# Fitting an antibody to a charged helical surface

A surface that mixes acids, bases and nonpolar side chains poses an awkward chemical problem. Each charged group that a binder covers loses some of its water, and a partner that suits one residue may repel the next. The target here, a DUF4398 domain-containing protein, presents such a surface across its helices and loops.

Target sequence: MAGDVKNESSVHVALMLYKARALRTLGLNTAAREVLTAALRKKRGRSEELLRALRYERACLYEDLGQHRRARSEFEKLYAEAPDYEDVAKRLGL

The binder is an antibody Fv with a heavy chain (HC) and a light chain (LC), each numbered sequentially rather than by an antibody convention.

Starting design: VH: EVQLVESGGGLVQPGGSLKLSCAASGFTFSDSAMNWVRQAPGKGLEWVARIRTKPYRYDTYYADSVKDRFTISRDDSKNTAYLQMNNLKTEDTAVYYCAREPYGYLHAFDYWGQGTLVTVSS VL: QTVVTQEPSLTVSPGGTVTLTCGSSTGAITSENRVNWVQQKPGQAPRGLIGSTDNKLSGTPARFSGSLLGGKAALTLSGVQPEDEAEYYCLLTYNGGYVFGGGTKLTVL

Structure prediction before any mutation:
Amino acid sequence: MAGDVKNESSVHVALMLYKARALRTLGLNTAAREVLTAALRKKRGRSEELLRALRYERACLYEDLGQHRRARSEFEKLYAEAPDYEDVAKRLGL
Amino acid sequence: EVQLVESGGGLVQPGGSLKLSCAASGFTFSDSAMNWVRQAPGKGLEWVARIRTKPYRYDTYYADSVKDRFTISRDDSKNTAYLQMNNLKTEDTAVYYCAREPYGYLHAFDYWGQGTLVTVSS
Amino acid sequence: QTVVTQEPSLTVSPGGTVTLTCGSSTGAITSENRVNWVQQKPGQAPRGLIGSTDNKLSGTPARFSGSLLGGKAALTLSGVQPEDEAEYYCLLTYNGGYVFGGGTKLTVL
Repeated sequence: MAGDVKNESSVHVALMLYKARALRTLGLNTAAREVLTAALRKKRGRSEELLRALRYERACLYEDLGQHRRARSEFEKLYAEAPDYEDVAKRLGL
Repeated sequence: EVQLVESGGGLVQPGGSLKLSCAASGFTFSDSAMNWVRQAPGKGLEWVARIRTKPYRYDTYYADSVKDRFTISRDDSKNTAYLQMNNLKTEDTAVYYCAREPYGYLHAFDYWGQGTLVTVSS
Repeated sequence: QTVVTQEPSLTVSPGGTVTLTCGSSTGAITSENRVNWVQQKPGQAPRGLIGSTDNKLSGTPARFSGSLLGGKAALTLSGVQPEDEAEYYCLLTYNGGYVFGGGTKLTVL
């Protein structure tokens, strides 16, 4: 049962990430950022892993939108939590 | 049906070059990151290179053992990933696999090709 | 550099239970390492089994489960079948790339 619940969570995160990714592919980066921002307001989206994935994706969008101070702030928080997370160290120039 | 077909392997002398191709079908290629993984005869798997999708500006990543000698690339219009291998060494002898990494938080290598053999020998 | 360590070989009887482990030289493995498990049967190409620690990929038999255990990643096979005889690799994310473990050869006797 635990595997089934996690598979359902993976589908939910994948759907939100797919929606944001589709918007990015269309060049609609502001809309993609807003989809991720809305997803992050739902405190019932439970695992730290899922929340970190959403935060990472939004930080990448902050960079794409020229919001460099916000992007760096978010990457620094992610790095402090997990130095090996994704390519965060590379994005910080480390 | 997801399929990945590697090609371009062969026999090459040390210092030579080869370009491998990974032709993809059965899925939306532009939605997946692509990876090259190699396996020397009788040895384990070694990750070689990764290329992300267009929304991530096609960012590339390399194992230290191949950095500055190998270049991963992709052509989404041809559903193909590539590995340009320069200054080949005998320790590069291996079967080279391409593997699909679908976007999502899983970071899984779910489908693999059958591999193409690269032999670097005098 | 990061070294990912697995048991070189393990043996299990058909129907038995076995746990394969995967450790990192840089510290405890957590969910942030997004551990993958890959199976390779003799003479065949690898295939993915588990993504992101515990998520079964398409076609992965129910007898396989992934977890975190004492600072390591673990792959547990319950009710092992003869066809599970294979080499099993774990794979960790690292700064945008990946590192494979050395592989565990599982023998089913």

All structures and binding changes below come from computation on predicted interfaces, and none is measured. Each variant is compared with the template, meaning the best design so far.

## HC CDR-H2 and its surroundings

HC Y56 lies against target E57 and hydrogen bonds to it, while LC N55 only grazes target K6. What is the predicted effect on binding of swapping Y to L at HC position 56 together with N to P at LC position 55?

Strongly negative, so the starting design remains the template. The variant cannot be placed reliably on the target. Leucine lacks the hydroxyl, and proline could distort the LC loop, but this pair cannot show how the blame divides.

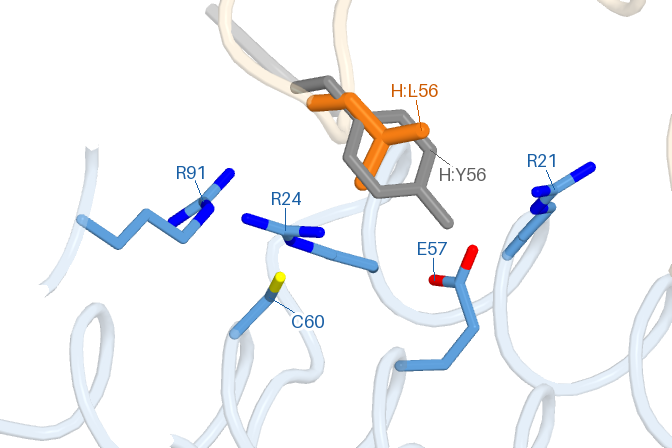
Y to L at HC position 56, with the old side chain gray, the new one orange, and target R21, R24, E57, C60 and R91 blue. Throughout, dashed lines are the polar contacts of just the one model drawn; only those that persist from model to model count as bonds in the text.

Does binding survive intact with a lone swap of Y to N at HC position 56, replacing that same partner of target E57?

No, predicted binding weakens sharply, and tyrosine stays. Again no dependable complex emerges. Asparagine can hydrogen bond but is much shorter, so both variants fit the idea that this site needs the reach of a ring with a polar tip.

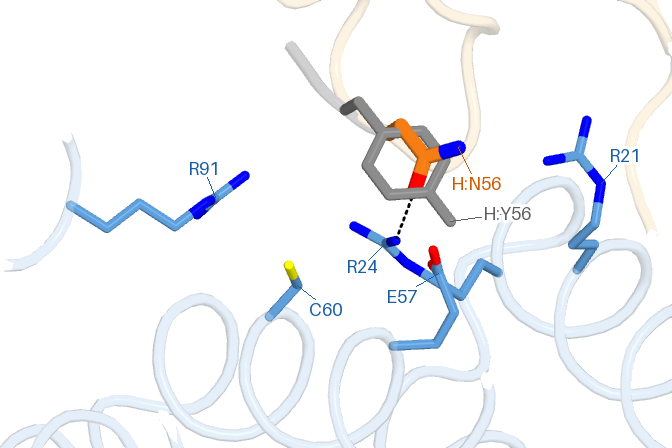
Y to N at HC position 56, near target R21, R24, E57, C60 and R91.

HC P55 rests on target R24 and hydrogen bonds to it through the backbone, and LC S31 brushes target E49. If we swap P to S at HC position 55 and S to G at LC position 31, do we lose affinity?

No, predicted affinity is about the same, and the template stands. HC S55 preserves the contacts with target R24. HC Y56 gains a hydrogen bond to target R21, while LC N95 loses its bond to the backbone of target K90. A contact made through the backbone probably makes few demands on the side chain at HC position 55.

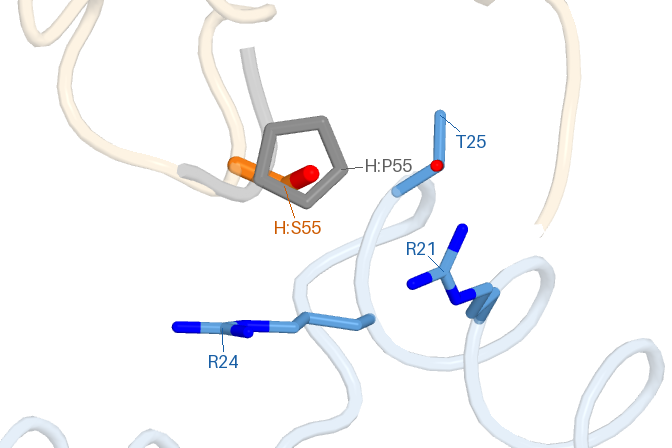
P to S at HC position 55, beside target R21, R24 and T25.

HC T53 has no consistent contact with the target. Would T to D at position 53 count as an affinity-maturing swap?

Yes, it matures predicted affinity, and this variant becomes the template. HC D53 forms a salt bridge with target R21, and HC D31 now does too. The added carboxylate may hold the flexible arginine where the neighboring acid can also reach it.

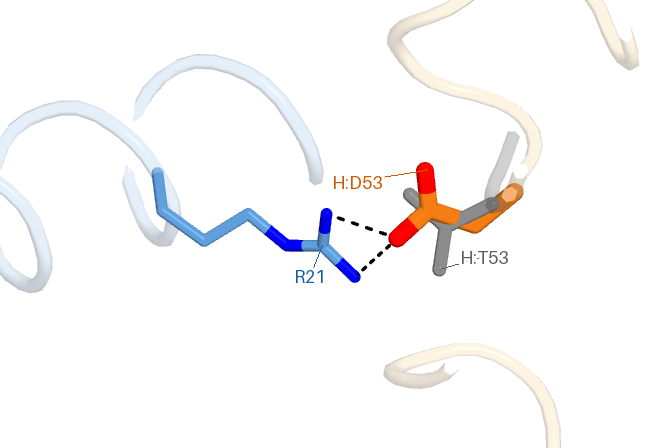
T to D at HC position 53, with target R21.

HC D59 forms a salt bridge with target R91 but also sits near the negative charge of target D87. What does D to N at position 59 do to binding?

The computed effect is strongly negative, and aspartate stays. No trustworthy bound arrangement is found. Asparagine keeps roughly the shape while removing the charge, which suggests that attraction to target R91 outweighs repulsion from target D87.

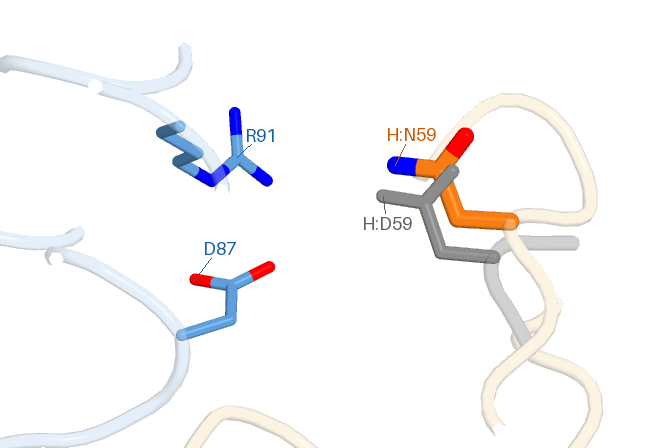
D to N at HC position 59, with target D87 and R91.

HC D53 pairs with target R21 in the template. Does binding come through D to W at position 53 intact?

No, it is predicted to weaken greatly, so the template is unchanged. The complex is too uncertain to read contacts from. Tryptophan cannot make the salt bridge, and its bulk may also crowd the site.

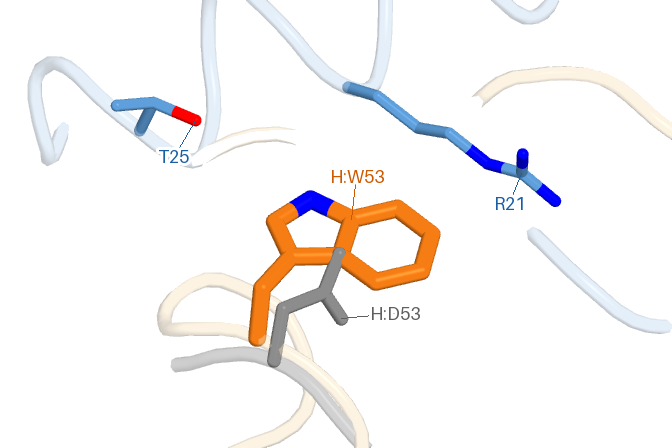
D to W at HC position 53, near target R21 and T25.

## HC CDR-H3 and the LC loops

HC Y105 leans on target L50. If we swap Y to D at position 105, do we lose affinity?

Yes, modelled affinity falls, and the swap is dropped. HC D105 gives up the leucine contact and lies near target E86. The likely cost is the exchange of nonpolar packing for repulsion between acids.

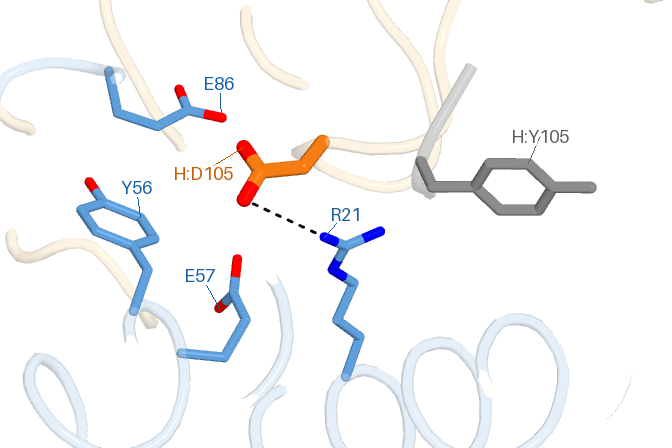
Y to D at HC position 105, with the old binder laid onto the new pose and target R21, Y56, E57 and E86 drawn.

While HC Y105 touches target L50, LC E32 lies against target R52, A82 and Y85 and forms a salt bridge with that arginine. Would Y to F at HC position 105, combined with E to S at LC position 32, mature affinity?

Yes, predicted affinity improves, and both swaps enter the template. HC F105 lightly touches target A14, L17, E49 and A53, and LC S32 retains only the contact with target Y85. Phenylalanine may suit this largely nonpolar patch, and serine may avoid the cost of stripping water from a charge. Neither swap is tested alone, so neither can take the credit.

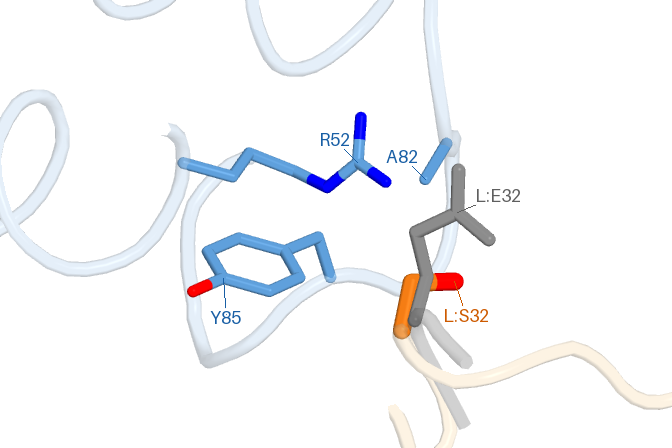
E to S at LC position 32, with target R52, A82 and Y85.

LC S52 hydrogen bonds to target E49. What is the predicted effect on binding of S to T at position 52?

Neutral. The template keeps serine. LC T52 only skims target E49, and LC S32 loses touch with target Y85, so these contacts seem to contribute little in this setting.

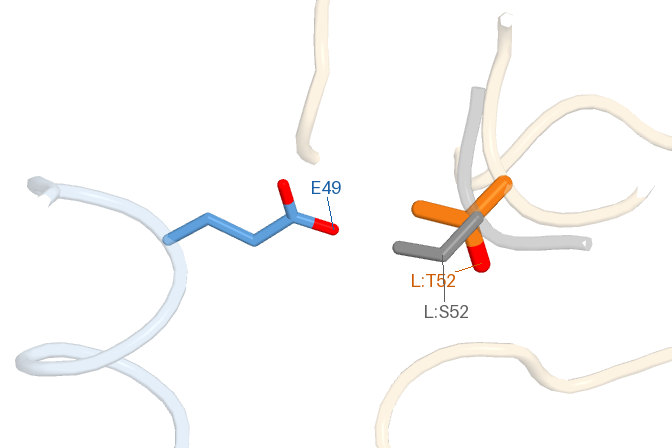
S to T at LC position 52, with target E49.

Does binding survive intact when the same partner of target E49 grows larger, with S to H at LC position 52?

Yes, computed binding stays about level, and the template is retained. Histidine both hydrogen bonds to target E49 and lies against it. However, hydrogen bonds from HC H107 to target E86 and from LC R34 to target Y85 disappear. The gains and losses may cancel, or each may be small.

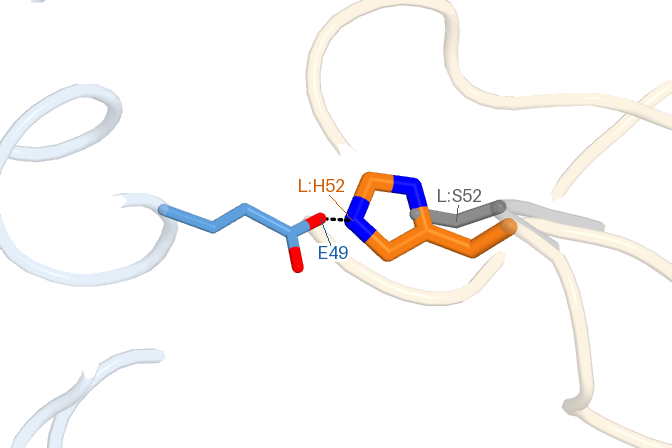
S to H at LC position 52, with target E49.

HC H107 sits against target E86 and hydrogen bonds to it. If we swap H to F at position 107, do we lose affinity?

No, we are predicted to gain it, and this variant becomes the template. HC F107 itself has no lasting target contact, but HC R50 and HC R52 now form salt bridges with target E86. Against that, HC E101 comes near the same acid, LC S32 and LC R34 lose contacts with target Y85, and LC S52 loses its hydrogen bond to target E49. The benefit is probably indirect, with the swap letting the glutamate pair with arginines.

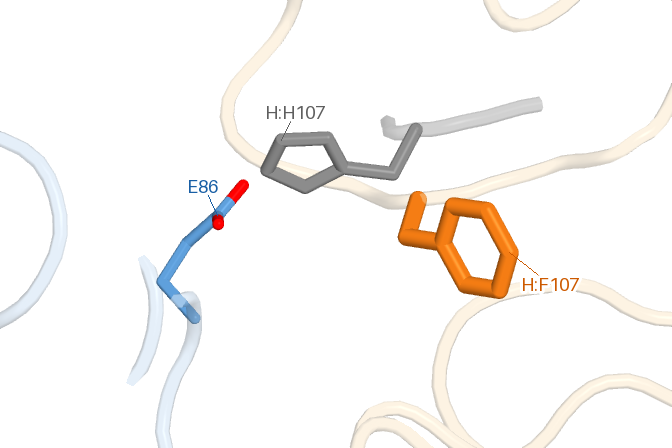
H to F at HC position 107, with target E86.

In this template, LC S52 has no regular partner on the target. Would S to T at position 52 be an affinity-maturing swap here?

No, it severely erodes predicted affinity, and serine stays. LC T52 again just grazes target E49. Elsewhere, HC R52 loses its salt bridge to target E86 and HC P55 leaves target R21, although HC E101 also moves away from target E86. The local contact does not explain the drop, which may reflect a shift in how the whole Fv sits. A swap tolerated in one template can be costly in another.

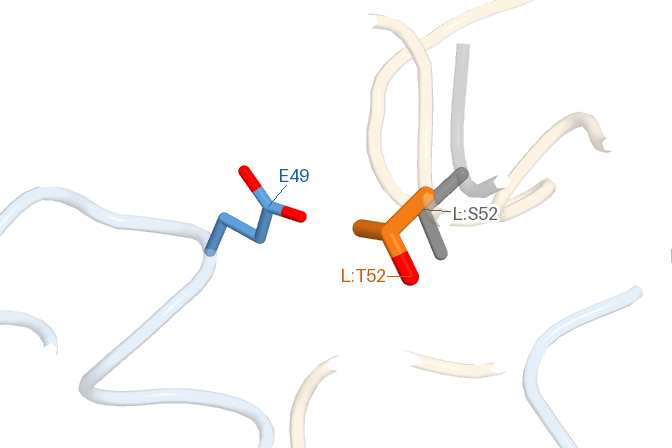
S to T at LC position 52, shown beside target E49.

## The HC loops facing target D87 and R21

HC R52 forms salt bridges with target E86 and D87 and hydrogen bonds to target Y56, while lying near the positive charge of target R91. What is the effect on binding of R to F at position 52?

Strongly negative in the prediction, so arginine stays. The variant has no credible placement on the target. Phenylalanine removes any repulsion from target R91, but it presumably leaves the acids without an important partner.

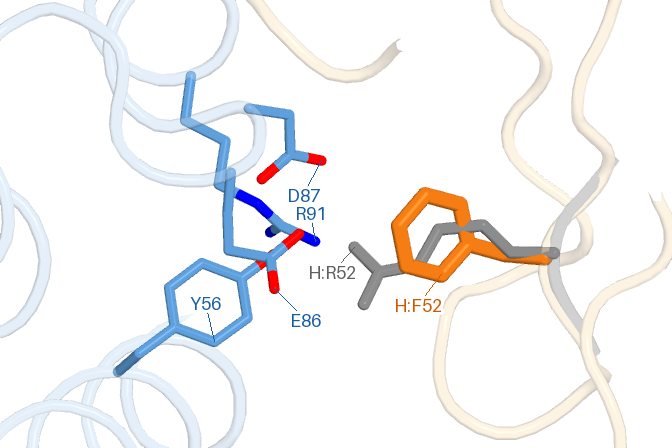
R to F at HC position 52, among target Y56, E86, D87 and R91.

HC Y103 nestles against target Y18, R21 and E57, with a hydrogen bond to the glutamate. Does binding survive Y to S at position 103 intact?

No, modelled binding weakens, and tyrosine is kept. Serine scarcely reaches target R21, which also loses its salt bridge with HC D31 and its packing with HC P55. The ring probably both fills space and positions that arginine for other partners.

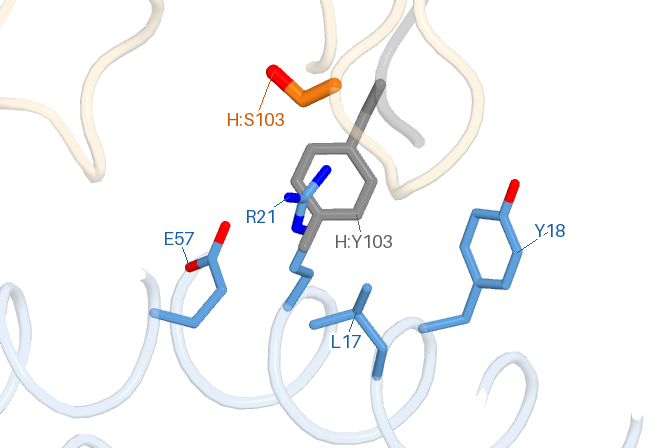
Y to S at HC position 103, with target L17, Y18, R21 and E57.

HC D53 still holds its salt bridge to target R21. If we swap D to Q at position 53, do we lose affinity?

Yes, expected affinity falls, and the template stands. Glutamine finds no steady partner. HC D31 and P55 lose their contacts with target R21, and HC Y103 leaves target Y18. New hydrogen bonds, from HC Y103 to the backbone of target R21 and from the HC G104 backbone to that arginine, apparently do not compensate. Since threonine, tryptophan and glutamine all trail aspartate, negative charge is the likely requirement.

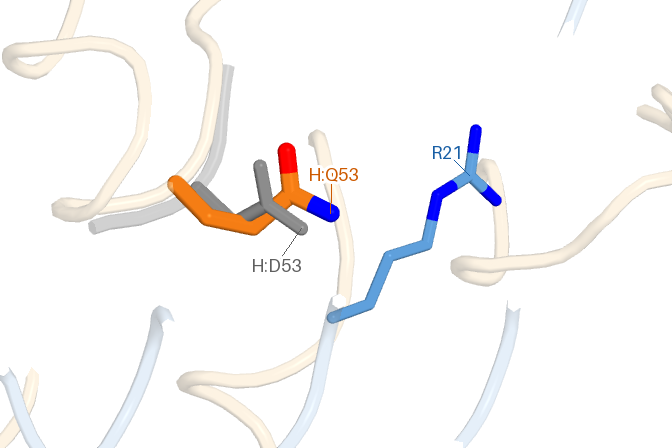
D to Q at HC position 53, with target R21.

HC P55 now touches target R21, R24 and T25 and keeps its backbone hydrogen bond to target R24. Would P to L at position 55 be considered affinity-maturing?

No, predicted affinity stays about flat, and proline remains. Leucine preserves these contacts except that with target T25. HC Y56 trades packing on target R24 for target C60, HC Y103 trades its hydrogen bond to target E57 for a backbone bond to target Y18, and LC T26 loses its bond to target D84. As with serine, the preserved backbone bond may explain the tolerance.

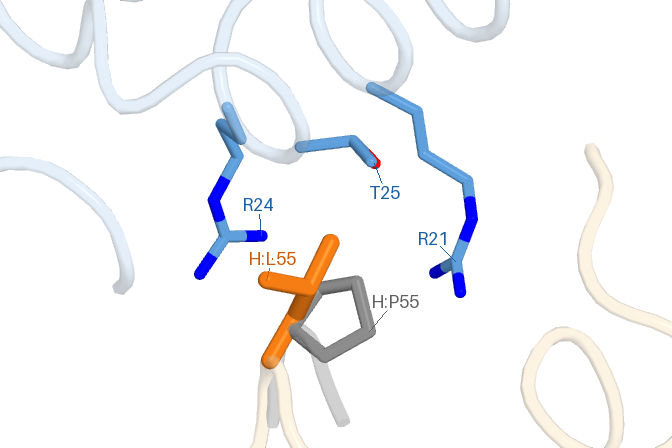
P to L at HC position 55, beside target R21, R24 and T25.

## The whole interface

The best design carries T to D at position 53, Y to F at position 105 and H to F at position 107 in the HC, plus E to S at position 32 in the LC. It is predicted to bind far better than the start, and its interface is modelled with confidence.

Final design: VH: EVQLVESGGGLVQPGGSLKLSCAASGFTFSDSAMNWVRQAPGKGLEWVARIRDKPYRYDTYYADSVKDRFTISRDDSKNTAYLQMNNLKTEDTAVYYCAREPYGFLFAFDYWGQGTLVTVSS VL: QTVVTQEPSLTVSPGGTVTLTCGSSTGAITSSNRVNWVQQKPGQAPRGLIGSTDNKLSGTPARFSGSLLGGKAALTLSGVQPEDEAEYYCLLTYNGGYVFGGGTKLTVL

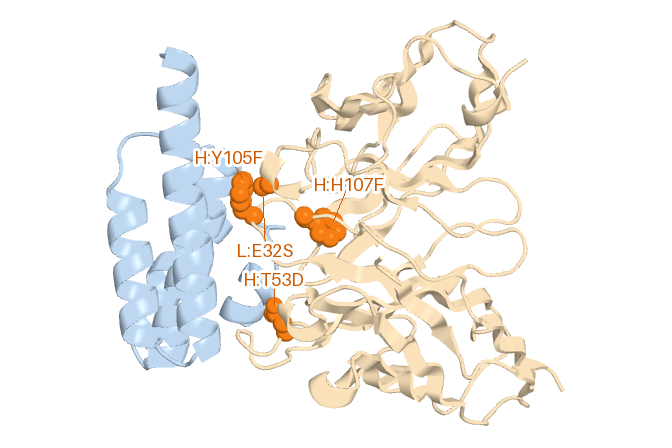
The final complex, with the target pale blue, the binder pale orange, and side chains that differ from the start as orange spheres.

The predictions favor charges matched site by site: acids at HC positions 53 and 59 for target R21 and R91, and arginine at HC position 52 for target E86 and D87. Untested contacts support this arrangement, with HC D31 joining target R21, and HC R50, LC R34 and the backbones of LC N95 and G96 engaging target E86.

They also favor tyrosines at HC positions 56 and 103, where a ring can both pack and offer a hydrogen bond to target E57. Phenylalanine is preferred over histidine at HC position 107, and HC F105 with LC S32 is favored as a pair. HC position 55 accepts varied side chains, whereas LC position 52 is best left as serine once HC F107 is present.

The changes to avoid, by these predictions, are neutralizing the charges at HC positions 52, 53 and 59, shrinking the tyrosines at HC positions 56 and 103, and placing an acid at HC position 105.